# Shaping a minibinder against a gamma-glutamylcyclotransferase family protein

The target is a gamma-glutamylcyclotransferase family protein from Flavobacteriaceae, or possibly one domain of it.

Target sequence: MLMLDYLFVYGTLLKNFDSYMSKFLEKNAEFVSEGYFYGKLYEVSWYPGAVLSTNETEKVYGHIFKIKNEAKTFKILDDYEGIVETAEHPNEYTRVLIDAFLSNNTTIKSWVYVYNFKTTNLKRILSGNYLKQ

Starting binder, an 80-residue minibinder: MRVVRIYANLNFGVENDARDMKGVLKARFPDVEIEVDVEGDEIVVRQGGVEVEVAPPRKYSFKRAVAYVIDIMEEELASQ

This is the structural model for those sequences.
Amino acid sequence: MLMLDYLFVYGTLLKNFDSYMSKFLEKNAEFVSEGYFYGKLYEVSWYPGAVLSTNETEKVYGHIFKIKNEAKTFKILDDYEGIVETAEHPNEYTRVLIDAFLSNNTTIKSWVYVYNFKTTNLKRILSGNYLKQ
Amino acid sequence: MRVVRIYANLNFGVENDARDMKGVLKARFPDVEIEVDVEGDEIVVRQGGVEVEVAPPRKYSFKRAVAYVIDIMEEELASQ
């Protein structure tokens, strides 16, 4: 799997419309589609976290982007998500590949940031959609 | 009231990160007067008179640094 450059966004990157981060994304990412992947969504803090699920009734909704300048762009995104290469302790998020289901009923491989800590004490966002209640 | 000092984990430089942090805080606390300034390589958040300065124990990511400030602000508001 070479040159995978899709990113599924389900959290704060969708809400931060008038920030330096949003301006960075406008220049370095192109909106492809709305979609979902199989997972569960939780409140972590002012930002949500998703975990993967094999239960097809559990969906996390968001937007798929095609990333430009992949090395630079993912470095900035990884830093934003708190992923450090040499951390002595686990990072809060990991970037993994998932099957994203597009609004036109096609499926693509996409990167997504998944929450890496326990969710047992976190509030579930039952809708699976951070932007909607 | 507290003054929160953030040792920024720079994405776009401390000035741009401070602006982004202020945006998140204003959206979260629209009725609270919040000052966000830059002092050297630190972001300084003030919400009134200074009583005690606090800071996270080490450098945080942008998301975690904002979470730290929000936790402090919610504690302060709940005590009023």

The site combines helices and loops. The target's Y20 and M21 meet the binder's first helix and the loop before it, while its W46, Y47, Y80 and E81 meet the second helix. All structures and binding outcomes here come from computation, and none has been measured.

Substitutions always belong to the binder. Each variant is built on and compared with the reference, the best design up to that point.

## The helices facing target Y20 and W46

The first variant is D17Q/R19Q/V66T. In the binder, D17 has no steady partner, R19 grazes target Y20, and V66 rests against target W46. In the computational screen, the combination is predicted to strengthen binding, and it becomes the reference. Q17 remains free, Q19 skims target D18, S19 and Y20, and T66 keeps the tryptophan contact. Binder L10 and N11 now reach target D79, while binder F12 trades target F24 for Y80. This shift may help, but no single substitution can be credited.

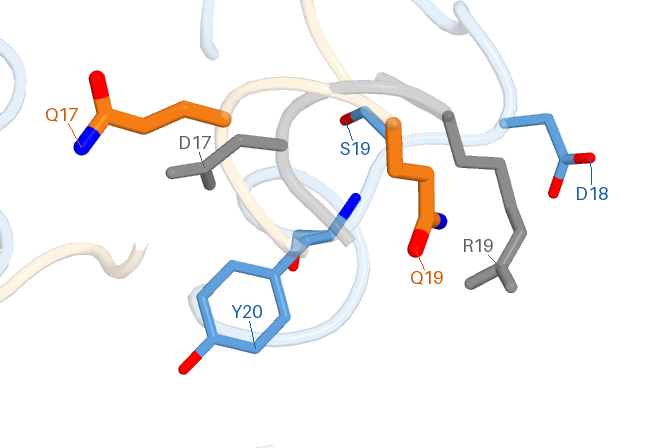
R19Q and D17Q near target D18, S19 and Y20, with old side chains in gray, new ones in orange and target residues in blue. Each close-up shows one of several predicted models, with close polar atoms joined by dashes; the description keeps to bonds found in a majority of the models.

D20E/V24G/R28A alters the first helix. Binder D20 lies against target S19 and Y20 and hydrogen-bonds to the backbone of Y20 and M21; binder V24 contacts target W46, which R28 just brushes. Should these substitutions be adopted, the target is expected to be held far more weakly. No reliable bound arrangement emerges. Glutamate may be too long for the backbone hydrogen bonds, and glycine may both uncover the tryptophan and loosen the helix.

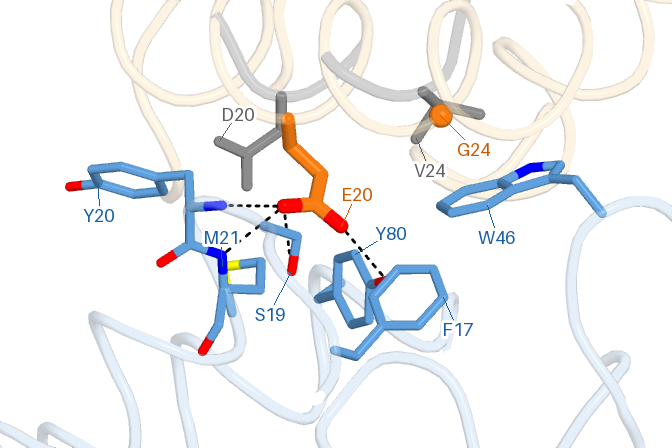
D20E and V24G with target S19, Y20, M21 and W46.

I70Y enlarges a second-helix side chain that sits against target W46. Its predicted effect is to leave binding about as it was, so the reference stays. Tyrosine maintains the contact, suggesting that there is room for a ring but little to gain from one.

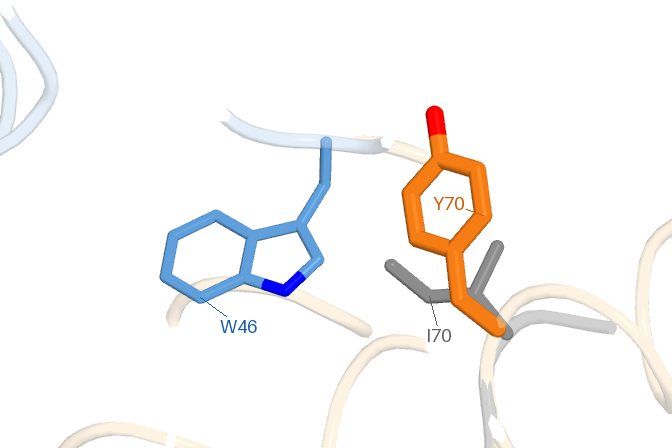
I70Y beside target W46.

R28S shortens the arginine at the fringe of target W46. Bearing this substitution, the binder is predicted to bind with much the same strength, and R28 is retained. Serine finds no lasting partner, so the arginine's glancing contact seems dispensable.

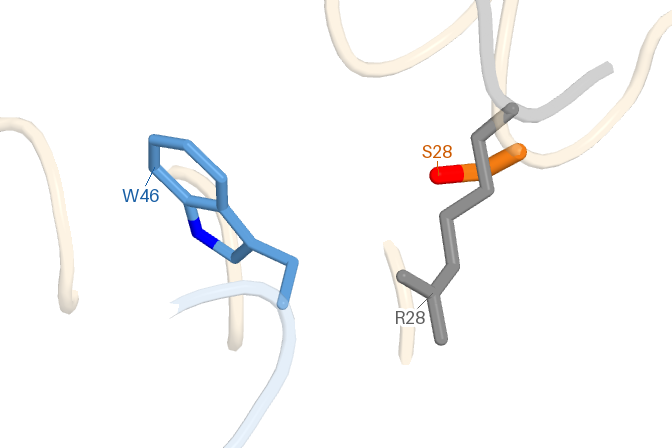
R28S near target W46.

## The contacts around target D79 and E92, and their surroundings

L10I changes the branching of a loop residue that leans on target D79. Should the binder carry it, its predicted affinity will hold roughly steady; L10 stays. Isoleucine scarcely reaches the aspartate, but binder N9 moves against it and N11 meets target I76. The neighbors may compensate.

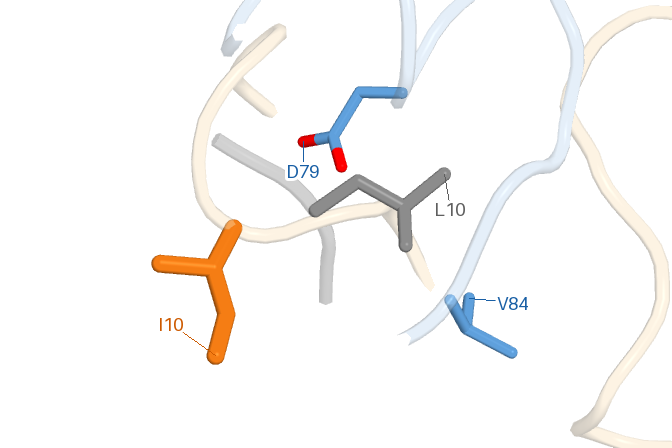
L10I with target D79 and V84.

In N16I/Q19S/I70F, the original N16 contacts target Y20, Q19 skims target D18 through Y20, and I70 adjoins target W46. For this combination, computed binding gets much worse, and the model cannot place the binder with confidence. Since position 70 accepts tyrosine, the first-helix substitutions or their combination with phenylalanine are the likelier cause, though none is isolated.

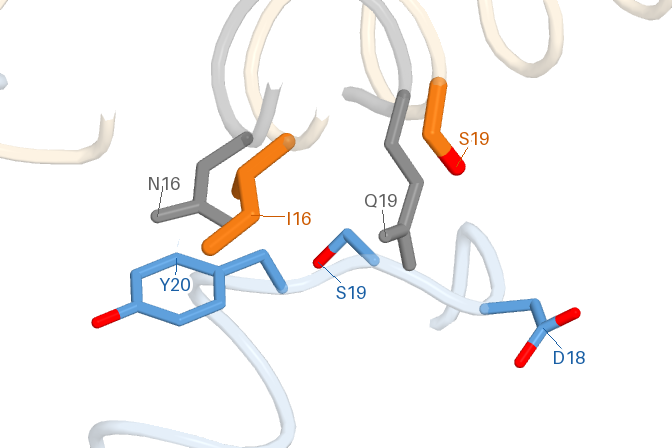
Q19S and N16I near target D18, S19 and Y20, with the variant overlaid on the earlier design's pose.

R64E reverses the charge of a second-helix residue lying against target E92. In the screen, it is predicted to leave binding essentially unchanged, and it is not kept. E64 sits near a like charge, which is ordinarily unfavorable. New contacts, including binder N9 and F12 with target D79, may offset the cost.

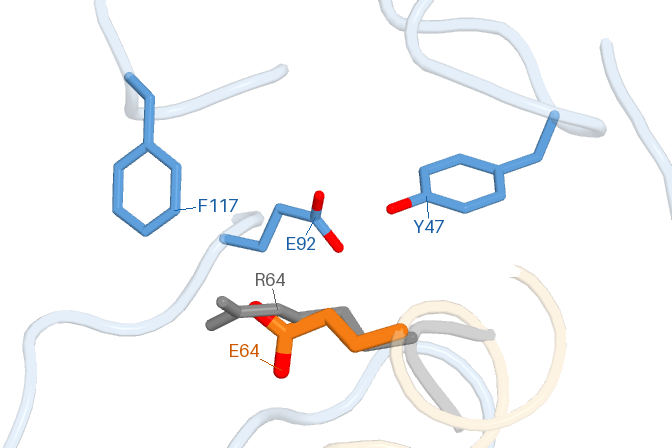
R64E with target Y47, E92 and F117.

Q47R lies in the binder's third strand, where glutamine has no steady target contact. Should it be adopted, the target is expected to be held more tightly, and this variant becomes the reference. Arginine also stays clear of the target, and binder L10 loses its hold on target D79. The contacts do not explain the gain.

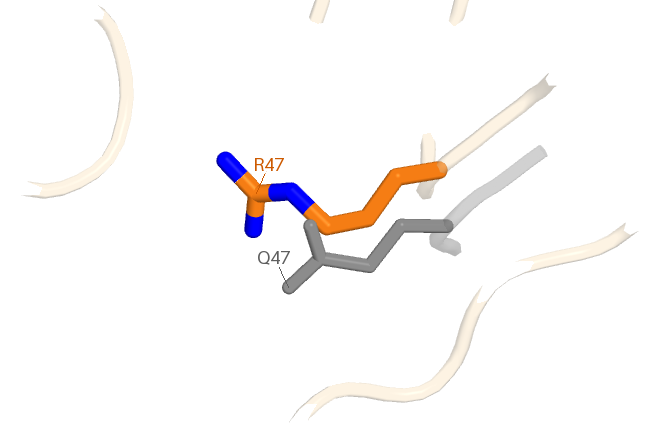
Q47R, with no target residue close enough to be drawn.

## The second helix and the area beside target W46 and Y47

V24E puts a charged residue where a first-helix valine meets target W46. What it does in the model is leave binding about where it was, so valine remains. Glutamate still lies against the ring, probably through its methylene groups.

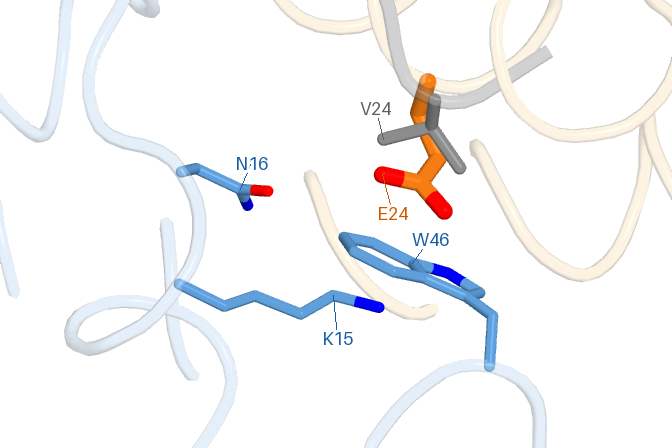
V24E with target K15, N16 and W46.

K63F replaces a well-connected lysine. Its backbone hydrogen-bonds to target W46, it lies among target W46, Y47, Y80 and Y93, and its amino group forms a salt bridge with target E81. With phenylalanine here, the binder is predicted to bind less strongly, and lysine is kept. F63 preserves the backbone bond and most of the aromatic contacts and adds target T12, but cannot pair with the glutamate. Binder N11 also loses its backbone bond to target D79. Extra bulk apparently cannot replace these polar interactions.

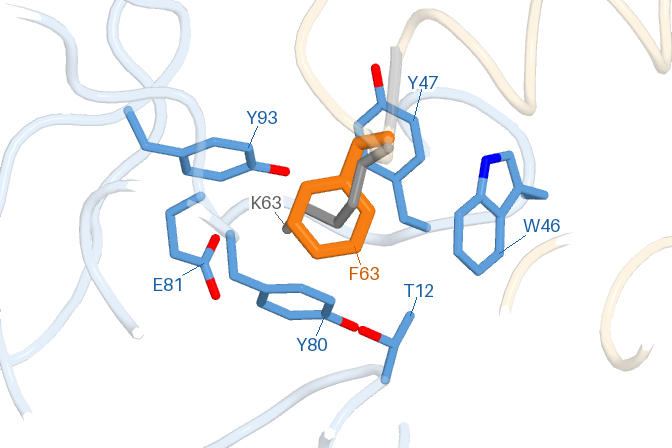
K63F among target T12, W46, Y47, Y80, E81 and Y93.

## The binder loops and the target's polar groups

L10F/E53R changes a loop leucine that now only grazes target D79 and a fourth-strand glutamate with no steady partner. Should the binder carry both, its predicted affinity will rise, making this the new reference. Neither new side chain engages the target steadily. Instead, binder R58 hydrogen-bonds to the backbone of target D79 and binder N16 to target Y20, while N11 gives up contacts with target K75 and D79. The benefit appears indirect.

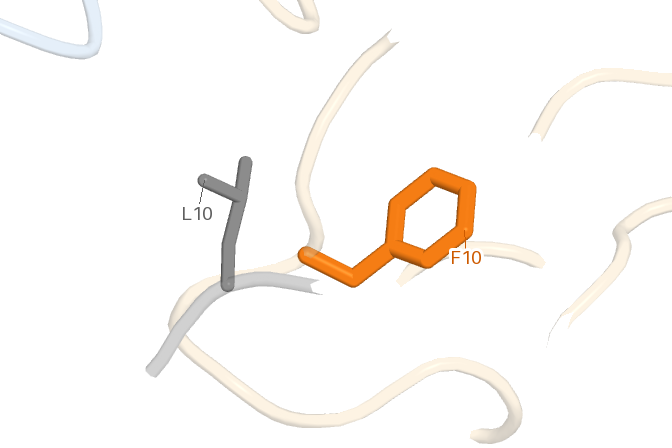
L10F, with the old binder overlaid on the new pose and no target residue near enough to be drawn.

D20N/A67P replaces the aspartate bonded to the backbone of target Y20 and an alanine lightly touching target S45, W46 and Y47. Here, predicted binding gets far worse, with no dependable pose for the complex. Asparagine lacks the charge that strengthens hydrogen bonds to backbone amides, and proline may distort the second helix. Either could account for the loss.

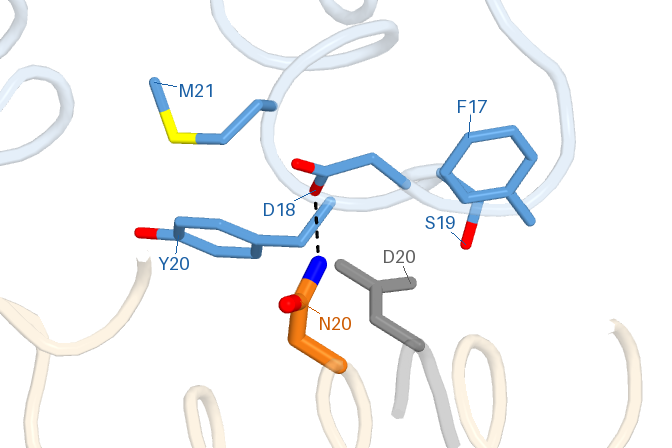
D20N beside target S19, Y20 and M21.

R28E/R58Q/K63S removes basic side chains. In this reference, R28 has no steady partner, R58 forms a salt bridge and a hydrogen bond with target D79 and contacts target V84, and K63 pairs with target E81. The screen predicts weaker binding, and the variant is set aside. E28 brushes target W46. Q58 and S63 retain the hydrogen bonds involving backbone, but the salt bridges vanish and serine falls short of target Y80 and Y93. Lost charge pairing is a plausible cause, though the effects cannot be separated.

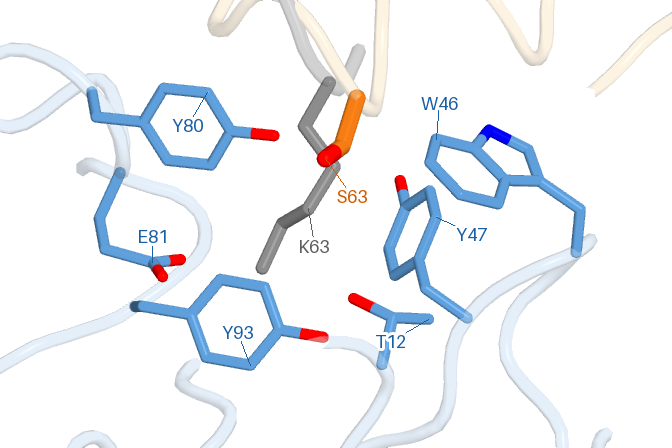
K63S with target W46, Y47, Y80, E81 and Y93.

R58L changes only the loop arginine that engages target D79 and V84. Should it be adopted, the target is expected to be held more weakly, so R58 stays. Leucine still meets the valine but loses both the salt bridge and the hydrogen bond to the aspartate. This suggests that arginine's polar tip matters more than its hydrocarbon stem.

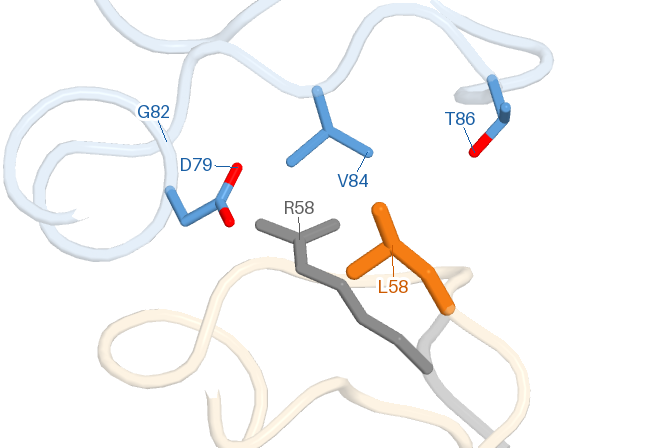
R58L with target D79, G82, V84 and T86.

R64Y replaces an arginine that now hydrogen-bonds to target Y47 and forms a salt bridge with target E92. Its computed effect is to reduce binding, and it is not retained. Tyrosine makes only slight contact with either partner. Glutamate was tolerated here in an earlier reference, where the arginine merely lay against E92, so arginine's value probably depends on whether these polar bonds form.

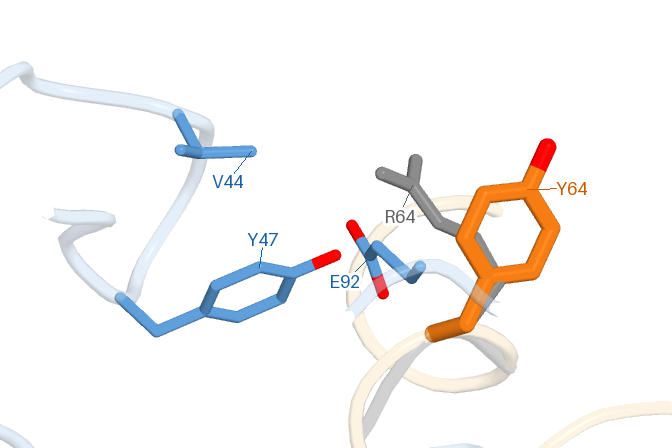
R64Y with target V44, Y47 and E92.

D20S/R64H changes both the aspartate at the backbone of target Y20 and the arginine linking target Y47 and E92. Bearing this pair, the binder is predicted to bind far less strongly. S20 loses the backbone bond and only skirts target F17, D18 and Y20. H64 hydrogen-bonds to target E92, but the salt bridge and the bond to Y47 are gone. The drop exceeds that for R64Y, which hints at a substantial role for D20 without isolating it.

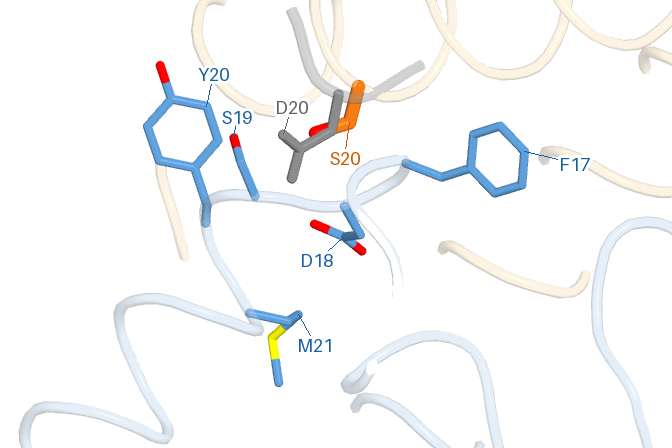
D20S near target F17, D18, S19, Y20 and M21.

## The loop and helices flanking target Y20

F10L restores the original loop residue in place of a phenylalanine with no steady target contact. Should the binder carry it, its predicted affinity will rise, and it becomes the reference. Leucine has no lasting contact either, but binder N9 now hydrogen-bonds to the side chain and backbone of target D79, and F12 settles against that residue. These gains seem to outweigh the lost hydrogen bonds of binder N11 and N16. The result also points to E53R as the useful half of L10F/E53R.

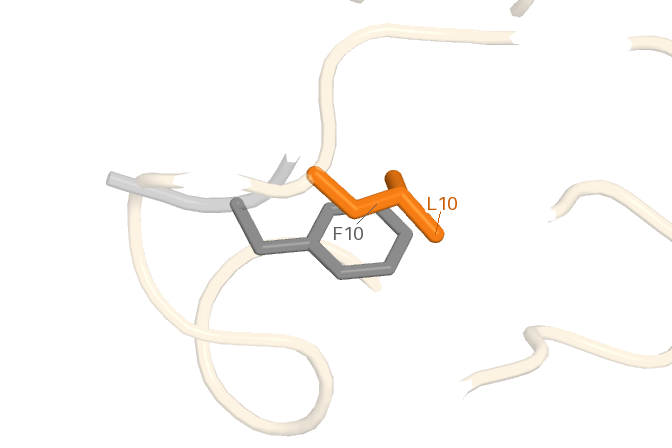
F10L, with no target residue within drawing range.

N16I/I70V alters the asparagine against target Y20 and the isoleucine against target W46. With this pair, modelled binding gets worse, and the reference stands. I16 still contacts the tyrosine, but the shorter V70 hardly reaches the tryptophan. Binder F12 also leaves target D79 and Y80, and N9 loses its bond to the D79 backbone. Thinner coverage of W46 or the shifted loop could be responsible, and neither substitution can be blamed alone.

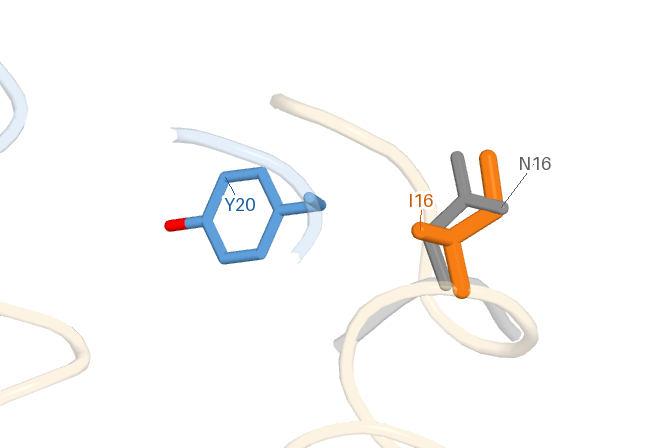
N16I beside target Y20.

## The interface as a whole

The best design is the F10L variant, which differs from the start by D17Q/R19Q/Q47R/E53R/V66T. Its modelled interface is confident, and it is predicted to bind far better than the starting binder.

Final sequence: MRVVRIYANLNFGVENQAQDMKGVLKARFPDVEIEVDVEGDEIVVRRGGVEVRVAPPRKYSFKRATAYVIDIMEEELASQ

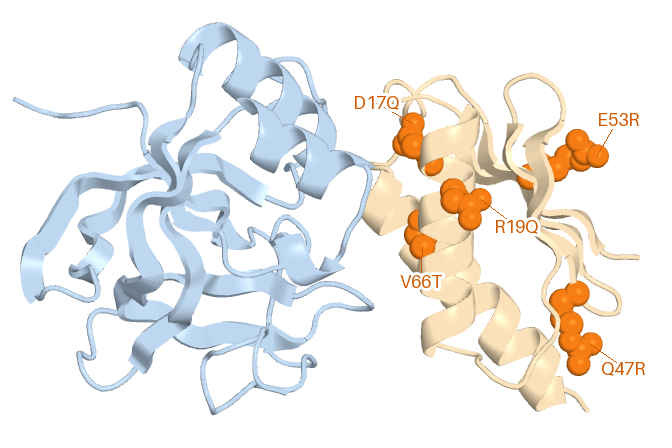
The final complex, with the target in pale blue, the binder in pale orange and side chains that differ from the start as orange spheres.

The predictions favor a binder that covers the target's aromatic residues and supplies positive partners for its acids. Binder K63 needs length and charge to pass among target W46, Y47 and Y80 and reach E81. Arginines at 58 and 64 suit target D79 and E92, although the evidence at 64 depends on context. Aspartate at 20 is the safest partner for the backbone of target Y20: every variant replacing it fares far worse in the model, though each has other substitutions too.

Around target W46, binder V24, T66 and I70 provide cover, with glutamate tolerated at 24 and tyrosine at 70. Binder F12 spans target Y20, M21, D79 and Y80, aided by N16 against Y20 and N9 bonding to D79. Leucine is preferred to phenylalanine at 10, and arginines at 47 and 53 are favored despite making no steady contact.

The predictions argue against hydrophobic replacements for the salt-bridging residues. More tentatively, they discourage glycine or proline within the contacting helices, isoleucine at 16, and shortening the side chain at 70.